# Fitting a minibinder to a glutaredoxin surface

How does a small protein cover an exposed greasy patch while also satisfying the charged and polar groups around it? That is the problem posed by this site on a glutaredoxin from the Pentapetalae, a group of flowering plants. Nothing here rests on measurement: every structure and outcome is a prediction.

Target sequence: MFLAYDVKDNPVMLYMKGVPELPQCGFSSLAIRVLKPYQVPLASRNILEDPELKSAVKAFSHWPTFPQIFIKGELVGGSDIILNMHQNGELKEKLKEISGSQENKSEVNC

Starting minibinder: MPETPEERRRELRKAIAAHQEAVRDFRDFIRQGRRNAREGRLSPEEIELVAEIILEMLESIAAALARVQRLAQ

Predicted complex (target, then binder):
Amino acid sequence: MFLAYDVKDNPVMLYMKGVPELPQCGFSSLAIRVLKPYQVPLASRNILEDPELKSAVKAFSHWPTFPQIFIKGELVGGSDIILNMHQNGELKEKLKEISGSQENKSEVNC
Amino acid sequence: MPETPEERRRELRKAIAAHQEAVRDFRDFIRQGRRNAREGRLSPEEIELVAEIILEMLESIAAALARVQRLAQ
Repeated sequence: MFLAYDVKDNPVMLYMKGVPELPQCGFSSLAIRVLKPYQVPLASRNILEDPELKSAVKAFSHWPTFPQIFIKGELVGGSDIILNMHQNGELKEKLKEISGSQENKSEVNC
Repeated sequence: MPETPEERRRELRKAIAAHQEAVRDFRDFIRQGRRNAREGRLSPEEIELVAEIILEMLESIAAALARVQRLAQ
């Protein structure tokens, strides 16, 4: 498994406890709820299913906790950081290029 | 579906660890929520969102405990 390819190939990549449809940690739930309204592609890996994945992601990111959110290949942080970025408008700016390319059918409605 | 006593014991240990982690995650989430609220960083809408997540976490903890109980018989 190449974690560098995960974060390169997926504009928003989450390593989380559970899956977006059934998060298994409060912090993972919060991250999903903050990100979903932006309507960008969200890729995810469930670290509860694979202890070796959990360890590999920690080593890769040098970040000790989950969820871990990567945007455009860079770790931005966990759910508290994402919430703060949402509140201050930074998350919208960071996702702007991704949202624009995905919303080609709704340009008039944005 | 453990078929042997050894598989059942391994699955039980995993279930216990999962339950303990869920309780730890719940405690950490509450502590962070209290800190954010004390520092004025939660809007009324975010307080409601946090409360909804807390209710879901309690359901998940109950399910994890039920799994431990089934495996321990």

The target offers nonpolar surface at C25, G26, F27 and L30, with charges at K17, R33 and D80. The 73-residue binder meets it with two helices. Each candidate alters the running best, initially the starting design, and all substitutions are in the binder.

## R34V

Should R34V be avoided? No, it improves predicted binding and is carried forward. Neither arginine nor valine makes a lasting target contact at this helix 1 position, so the contacts do not explain the gain.

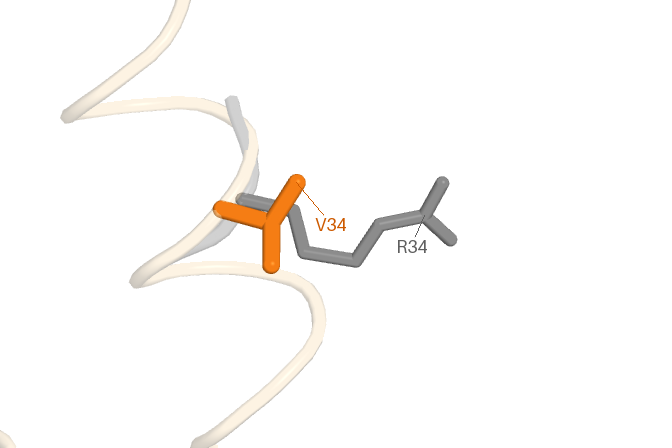
R34V, with the old side chain gray and the new one orange; target residues, blue in close-ups, are too distant to appear here. Throughout, dashed lines are the polar contacts of just the one model drawn; the text goes by what most predictions agree on, which may be fewer bonds.

## L49K

Does L49K improve complementarity with the target? No, predicted binding is far worse, and leucine stays. From helix 2, L49 rests against the target's L30 and R33, whereas the lysine variant cannot be placed reliably. Trading a hydrophobic contact for a positive charge beside an arginine is a plausible cause.

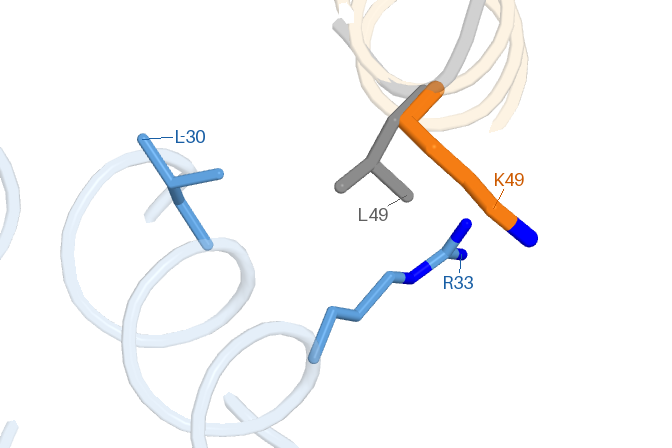
L49K, overlaid on the earlier design's pose, with target residues L30 and R33.

## R41Y

If the R41Y variant were built, would it beat the running best? Probably not; it is predicted to fall short, so arginine remains. Both versions of this loop residue make a backbone hydrogen bond with the target's Q87, leaving the decline unexplained by the contacts.

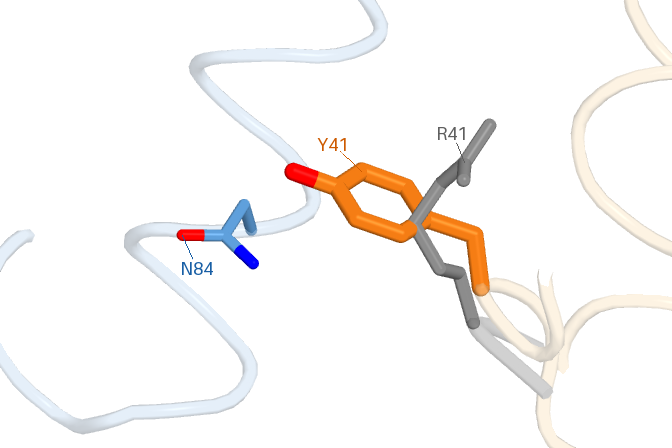
R41Y beside target residue N84.

## L49A

What happens to binding if we go with L49A? It is predicted to become much weaker, and the substitution is dropped. Leucine's fit against the target's L30 and R33 again gives way to an uncertain binding arrangement. Alanine adds no charge, so the two replacements together suggest that leucine's nonpolar bulk itself matters.

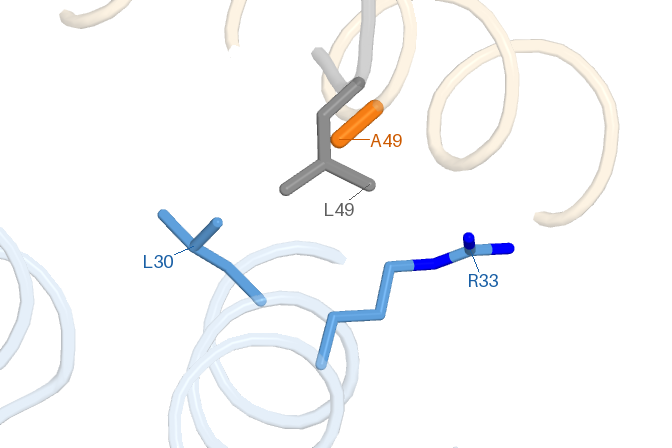
L49A with target residues L30 and R33.

## E59P

Does E59P impair binding? No, predicted binding improves greatly, and E59P joins R34V in the running best. Neither residue at this helix 2 position holds a steady target contact, but new ones appear elsewhere. Binder E21 forms a salt bridge with target K54, binder E56 hydrogen bonds to target S29, and binder M57 meets target C25. Proline lacks a backbone amide hydrogen and often bends helices, so it may act by adjusting how the binder sits.

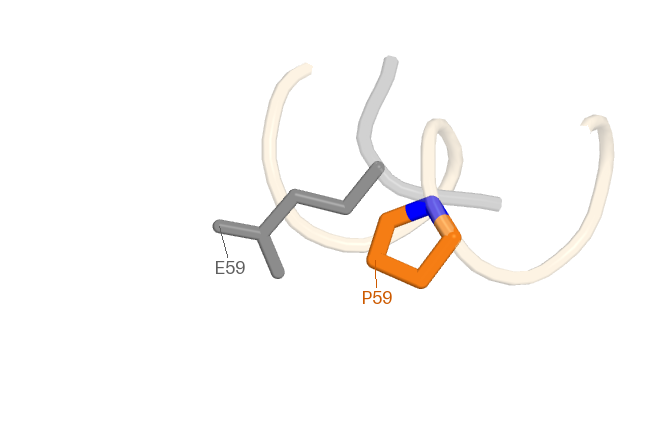
E59P, with no target residue near enough to draw.

## I53N

Does I53N help, hurt or make no difference? It hurts predicted binding badly, so isoleucine stays. From helix 2, I53 lies across the target's G26, S29, L30 and R33; with asparagine, no dependable complex emerges. A polar amide probably suits this spot poorly, since burying it means giving up hydrogen bonds to water.

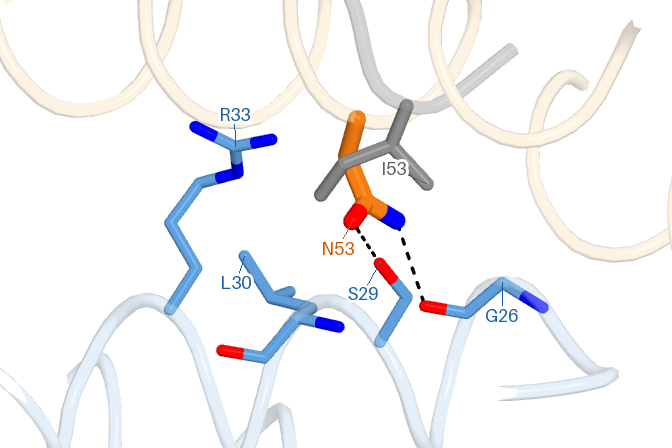
I53N with target residues G26, S29, L30 and R33.

## D25T

Is D25T one to avoid? Yes, predicted binding drops sharply, and the running best stands. On helix 1, D25 forms a salt bridge with the target's K17 and presses against its C25. Threonine only grazes these residues and target F27. Binder E21 also loses target K54, and binder Q32 loses target F27 and D80. Removing the negative charge seems to loosen the helix's hold more widely.

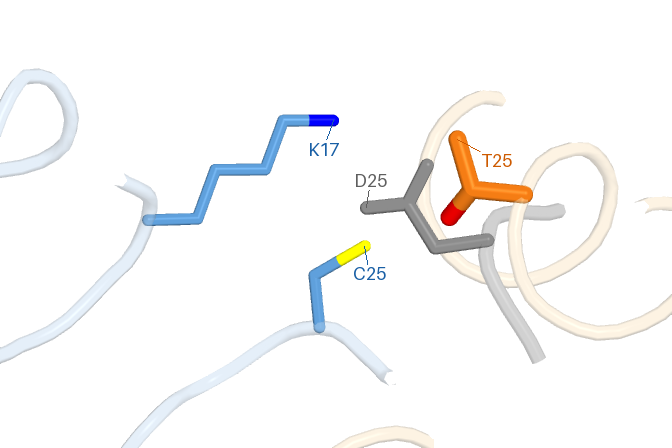
D25T with target residues K17 and C25.

## M57Q

Does M57Q make the interface more complementary? No, modelled binding is about the same, and methionine is retained. On helix 2, glutamine preserves methionine's packing against the target's C25 and G26 and adds a hydrogen bond to that cysteine's backbone. Meanwhile the bond between binder E56 and target S29 disappears, perhaps cancelling the benefit.

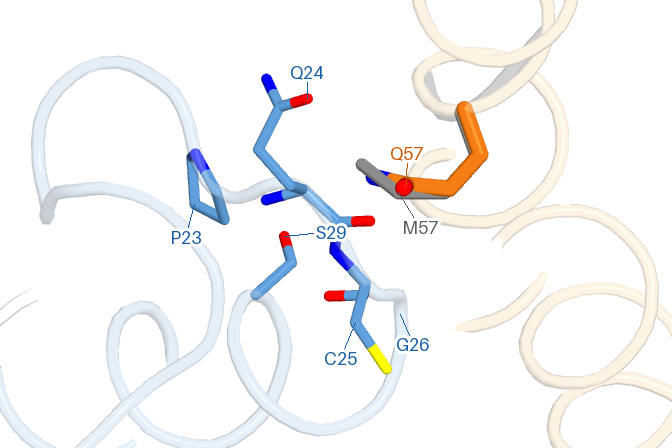
M57Q with target residues P23, Q24, C25, G26 and S29.

## D25S

Would a binder built with D25S outdo the running best? Probably not; its predicted binding falls far short, and aspartate stays. Serine gives up the salt bridge to target K17 and merely brushes that residue and the target's C25, G26 and F27. The links from binder E21 to target K54 and binder E56 to target S29 also vanish. Since both serine and threonine fare badly, a neutral hydroxyl appears unable to replace the carboxylate.

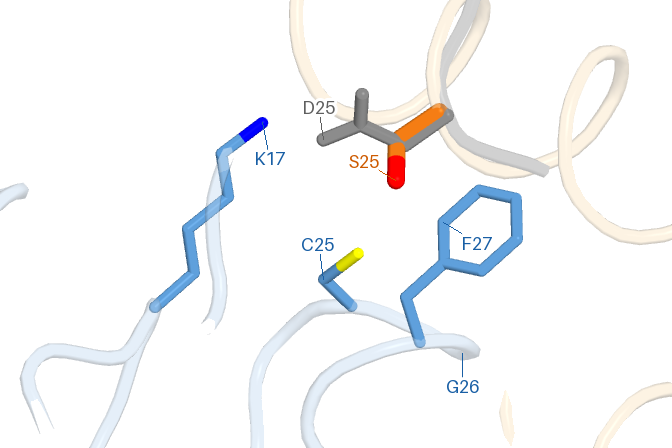
D25S with target residues K17, C25, G26 and F27.

## D28L and F29M

What happens if we combine D28L and F29M on helix 1? Predicted binding gets much weaker, and neither is kept. Leucine at 28 contacts target F27 just as aspartate does. Methionine at 29 retains the target's G26 and F27 but misses L30, which the phenylalanine ring reaches. Binder L49 picks up target L30, yet binder E21, E46 and E56 lose their polar links to target K54, Q87 and S29, respectively. This pair alone cannot tell us which substitution is responsible.

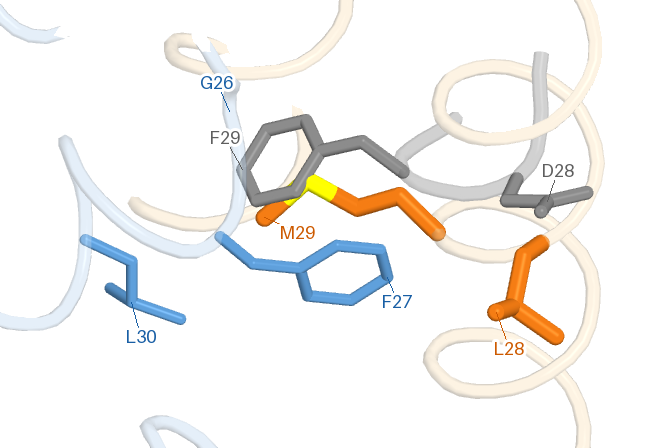
D28L and F29M with target residues G26, F27 and L30.

## Q32F

Does Q32F weaken the binder's hold? No, predicted binding is left about intact, and the running best keeps glutamine. On helix 1, Q32 lies against the target's F27 and D80 and hydrogen bonds to the latter. Phenylalanine forfeits that bond but keeps the packing and extends it to target L30, apparently an even trade.

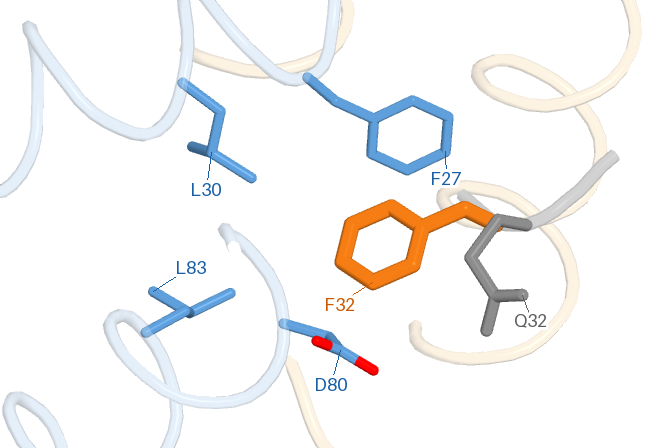
Q32F with target residues F27, L30, D80 and L83.

## D28L

How would you rate D28L alone: helpful, harmful or neutral? It is roughly neutral in the prediction and is not adopted. Aspartate and leucine both lean on target F27, so charge seems unimportant here. This points to F29M as the likely source of the earlier pair's loss, although an effect of the combination remains possible.

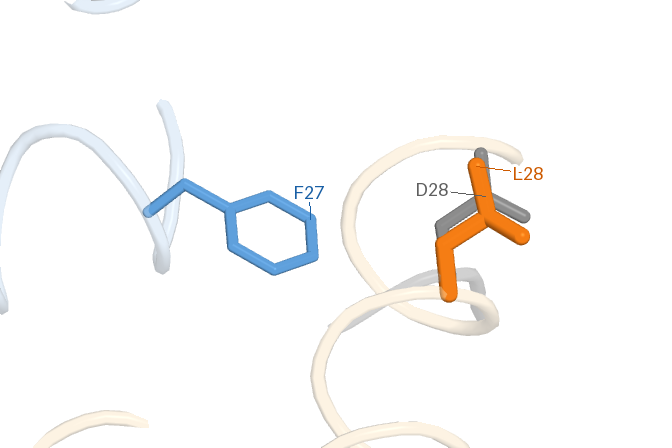
D28L beside target residue F27.

## M1G

Should we steer clear of M1G? Not necessarily; predicted binding hardly moves, and methionine stays. The position lies in the binder's N-terminal loop, where neither residue engages the target consistently.

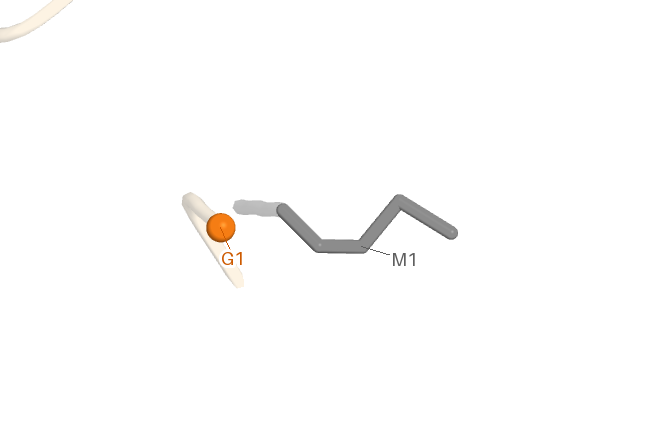
M1G, with no target residue close enough to show.

## E46L and E56L

Do E46L and E56L improve the fit of helix 2 to the target? No, computed binding worsens greatly, and both are discarded. At 46, leucine exchanges glutamate's hydrogen bond and packing with target Q87 for contact with target L83. At 56, it loses the hydrogen bond to target S29 and the salt bridge to target R33, which it scarcely reaches. Binder M57 also leaves target C25. The lost polar pairings may explain the decline, but we cannot assign it to either substitution.

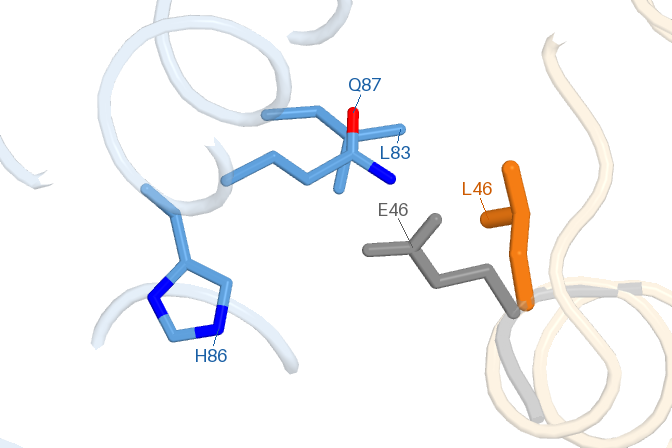
E46L with target residues L83, H86 and Q87.

## F26H and S60V

Suppose we built the variant with F26H and S60V: would it beat the running best? Most likely, yes; predicted binding improves, and both are carried forward. Position 26 on helix 1 has no persistent target contact before or after. On helix 2, S60 only skims target Q24, whereas valine settles against it. The salt bridge from binder E21 to target K54 is lost, so it seems dispensable. Valine's added packing is a tempting explanation, but neither substitution is tested alone.

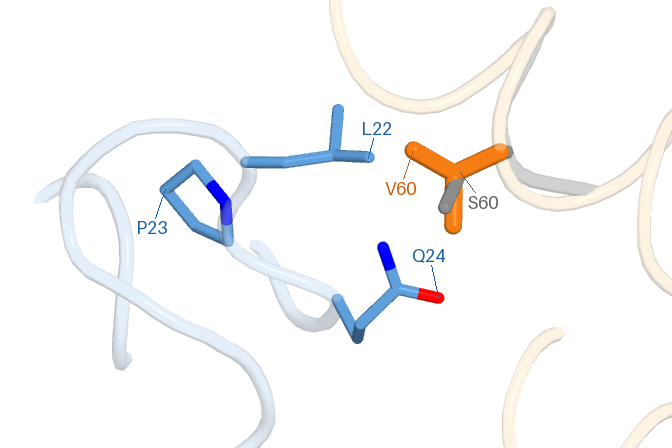
S60V with target residues L22, P23 and Q24.

## E56Q

What does E56Q do to binding? Very little, by prediction, and glutamate is retained. Glutamine preserves the hydrogen bond to target S29 but loses the salt bridge to target R33, which also parts from binder I53. A negative charge at 56 therefore appears optional.

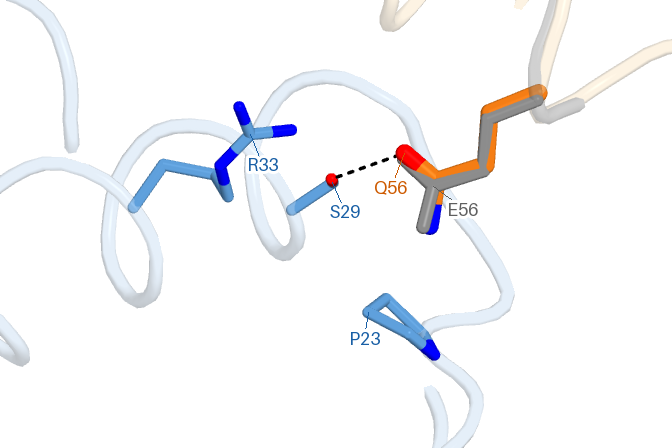
E56Q with target residues P23, S29 and R33.

## N36R and E56D

Do N36R and E56D together impair binding? No, predicted binding is about level, and the running best is unchanged. On helix 1, N36 hardly reaches target D80. The longer arginine forms a salt bridge with it, lies against target L83 and hydrogen bonds to target N84 and Q87. At 56, the shorter aspartate loses the bond to target S29 and keeps only a glancing contact with target R33, from which binder I53 also separates. Gains and losses may cancel, though their separate effects are unknown.

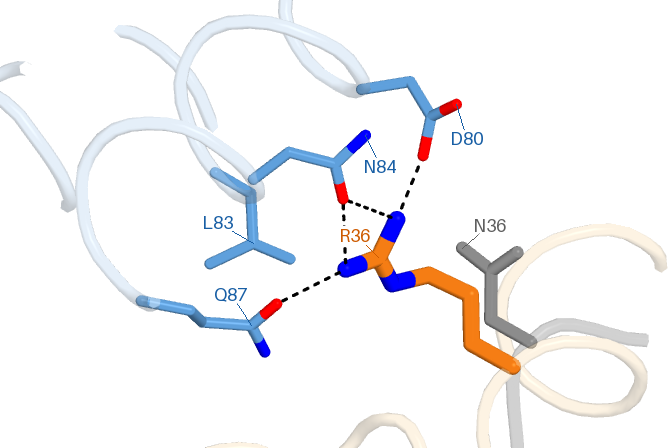
N36R with target residues D80, L83, N84 and Q87.

## The resulting design

The best design overall carries F26H, R34V, E59P and S60V. It is predicted to bind far better than the start, and its interface is modelled with confidence.

Final sequence: MPETPEERRRELRKAIAAHQEAVRDHRDFIRQGVRNAREGRLSPEEIELVAEIILEMLPVIAAALARVQRLAQ

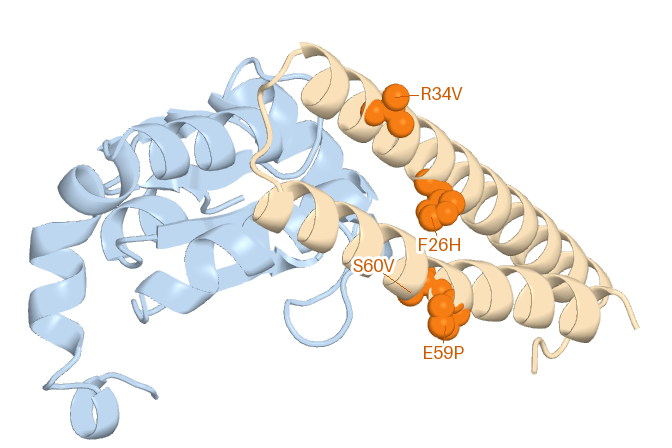
The whole final complex, with the target pale blue, the binder pale orange and the side chains that differ from the start as orange spheres.

## What does this target want from a binder?

The predictions favor substantial hydrophobic side chains at binder positions 49 and 53, against the target's L30 and R33, and probably an aromatic ring at 29, across the target's G26, F27 and L30. They also favor aspartate at binder position 25, paired with target K17.

Around this center, binder E21 pairs with target K17, binder E52 and E56 with target R33, and binder E46 with target Q87. Binder positions 28, 32, 56 and 57 each tolerate a change of chemistry. Valine at 34 and especially proline at 59 are favored without steady target contacts, and histidine at 26 with valine at 60 is favored as a pair.

The predictions argue against lysine or alanine at binder position 49, asparagine at 53, small hydroxyl side chains at 25, tyrosine at 41, leucines at 46 and 56 together, and probably methionine at 29.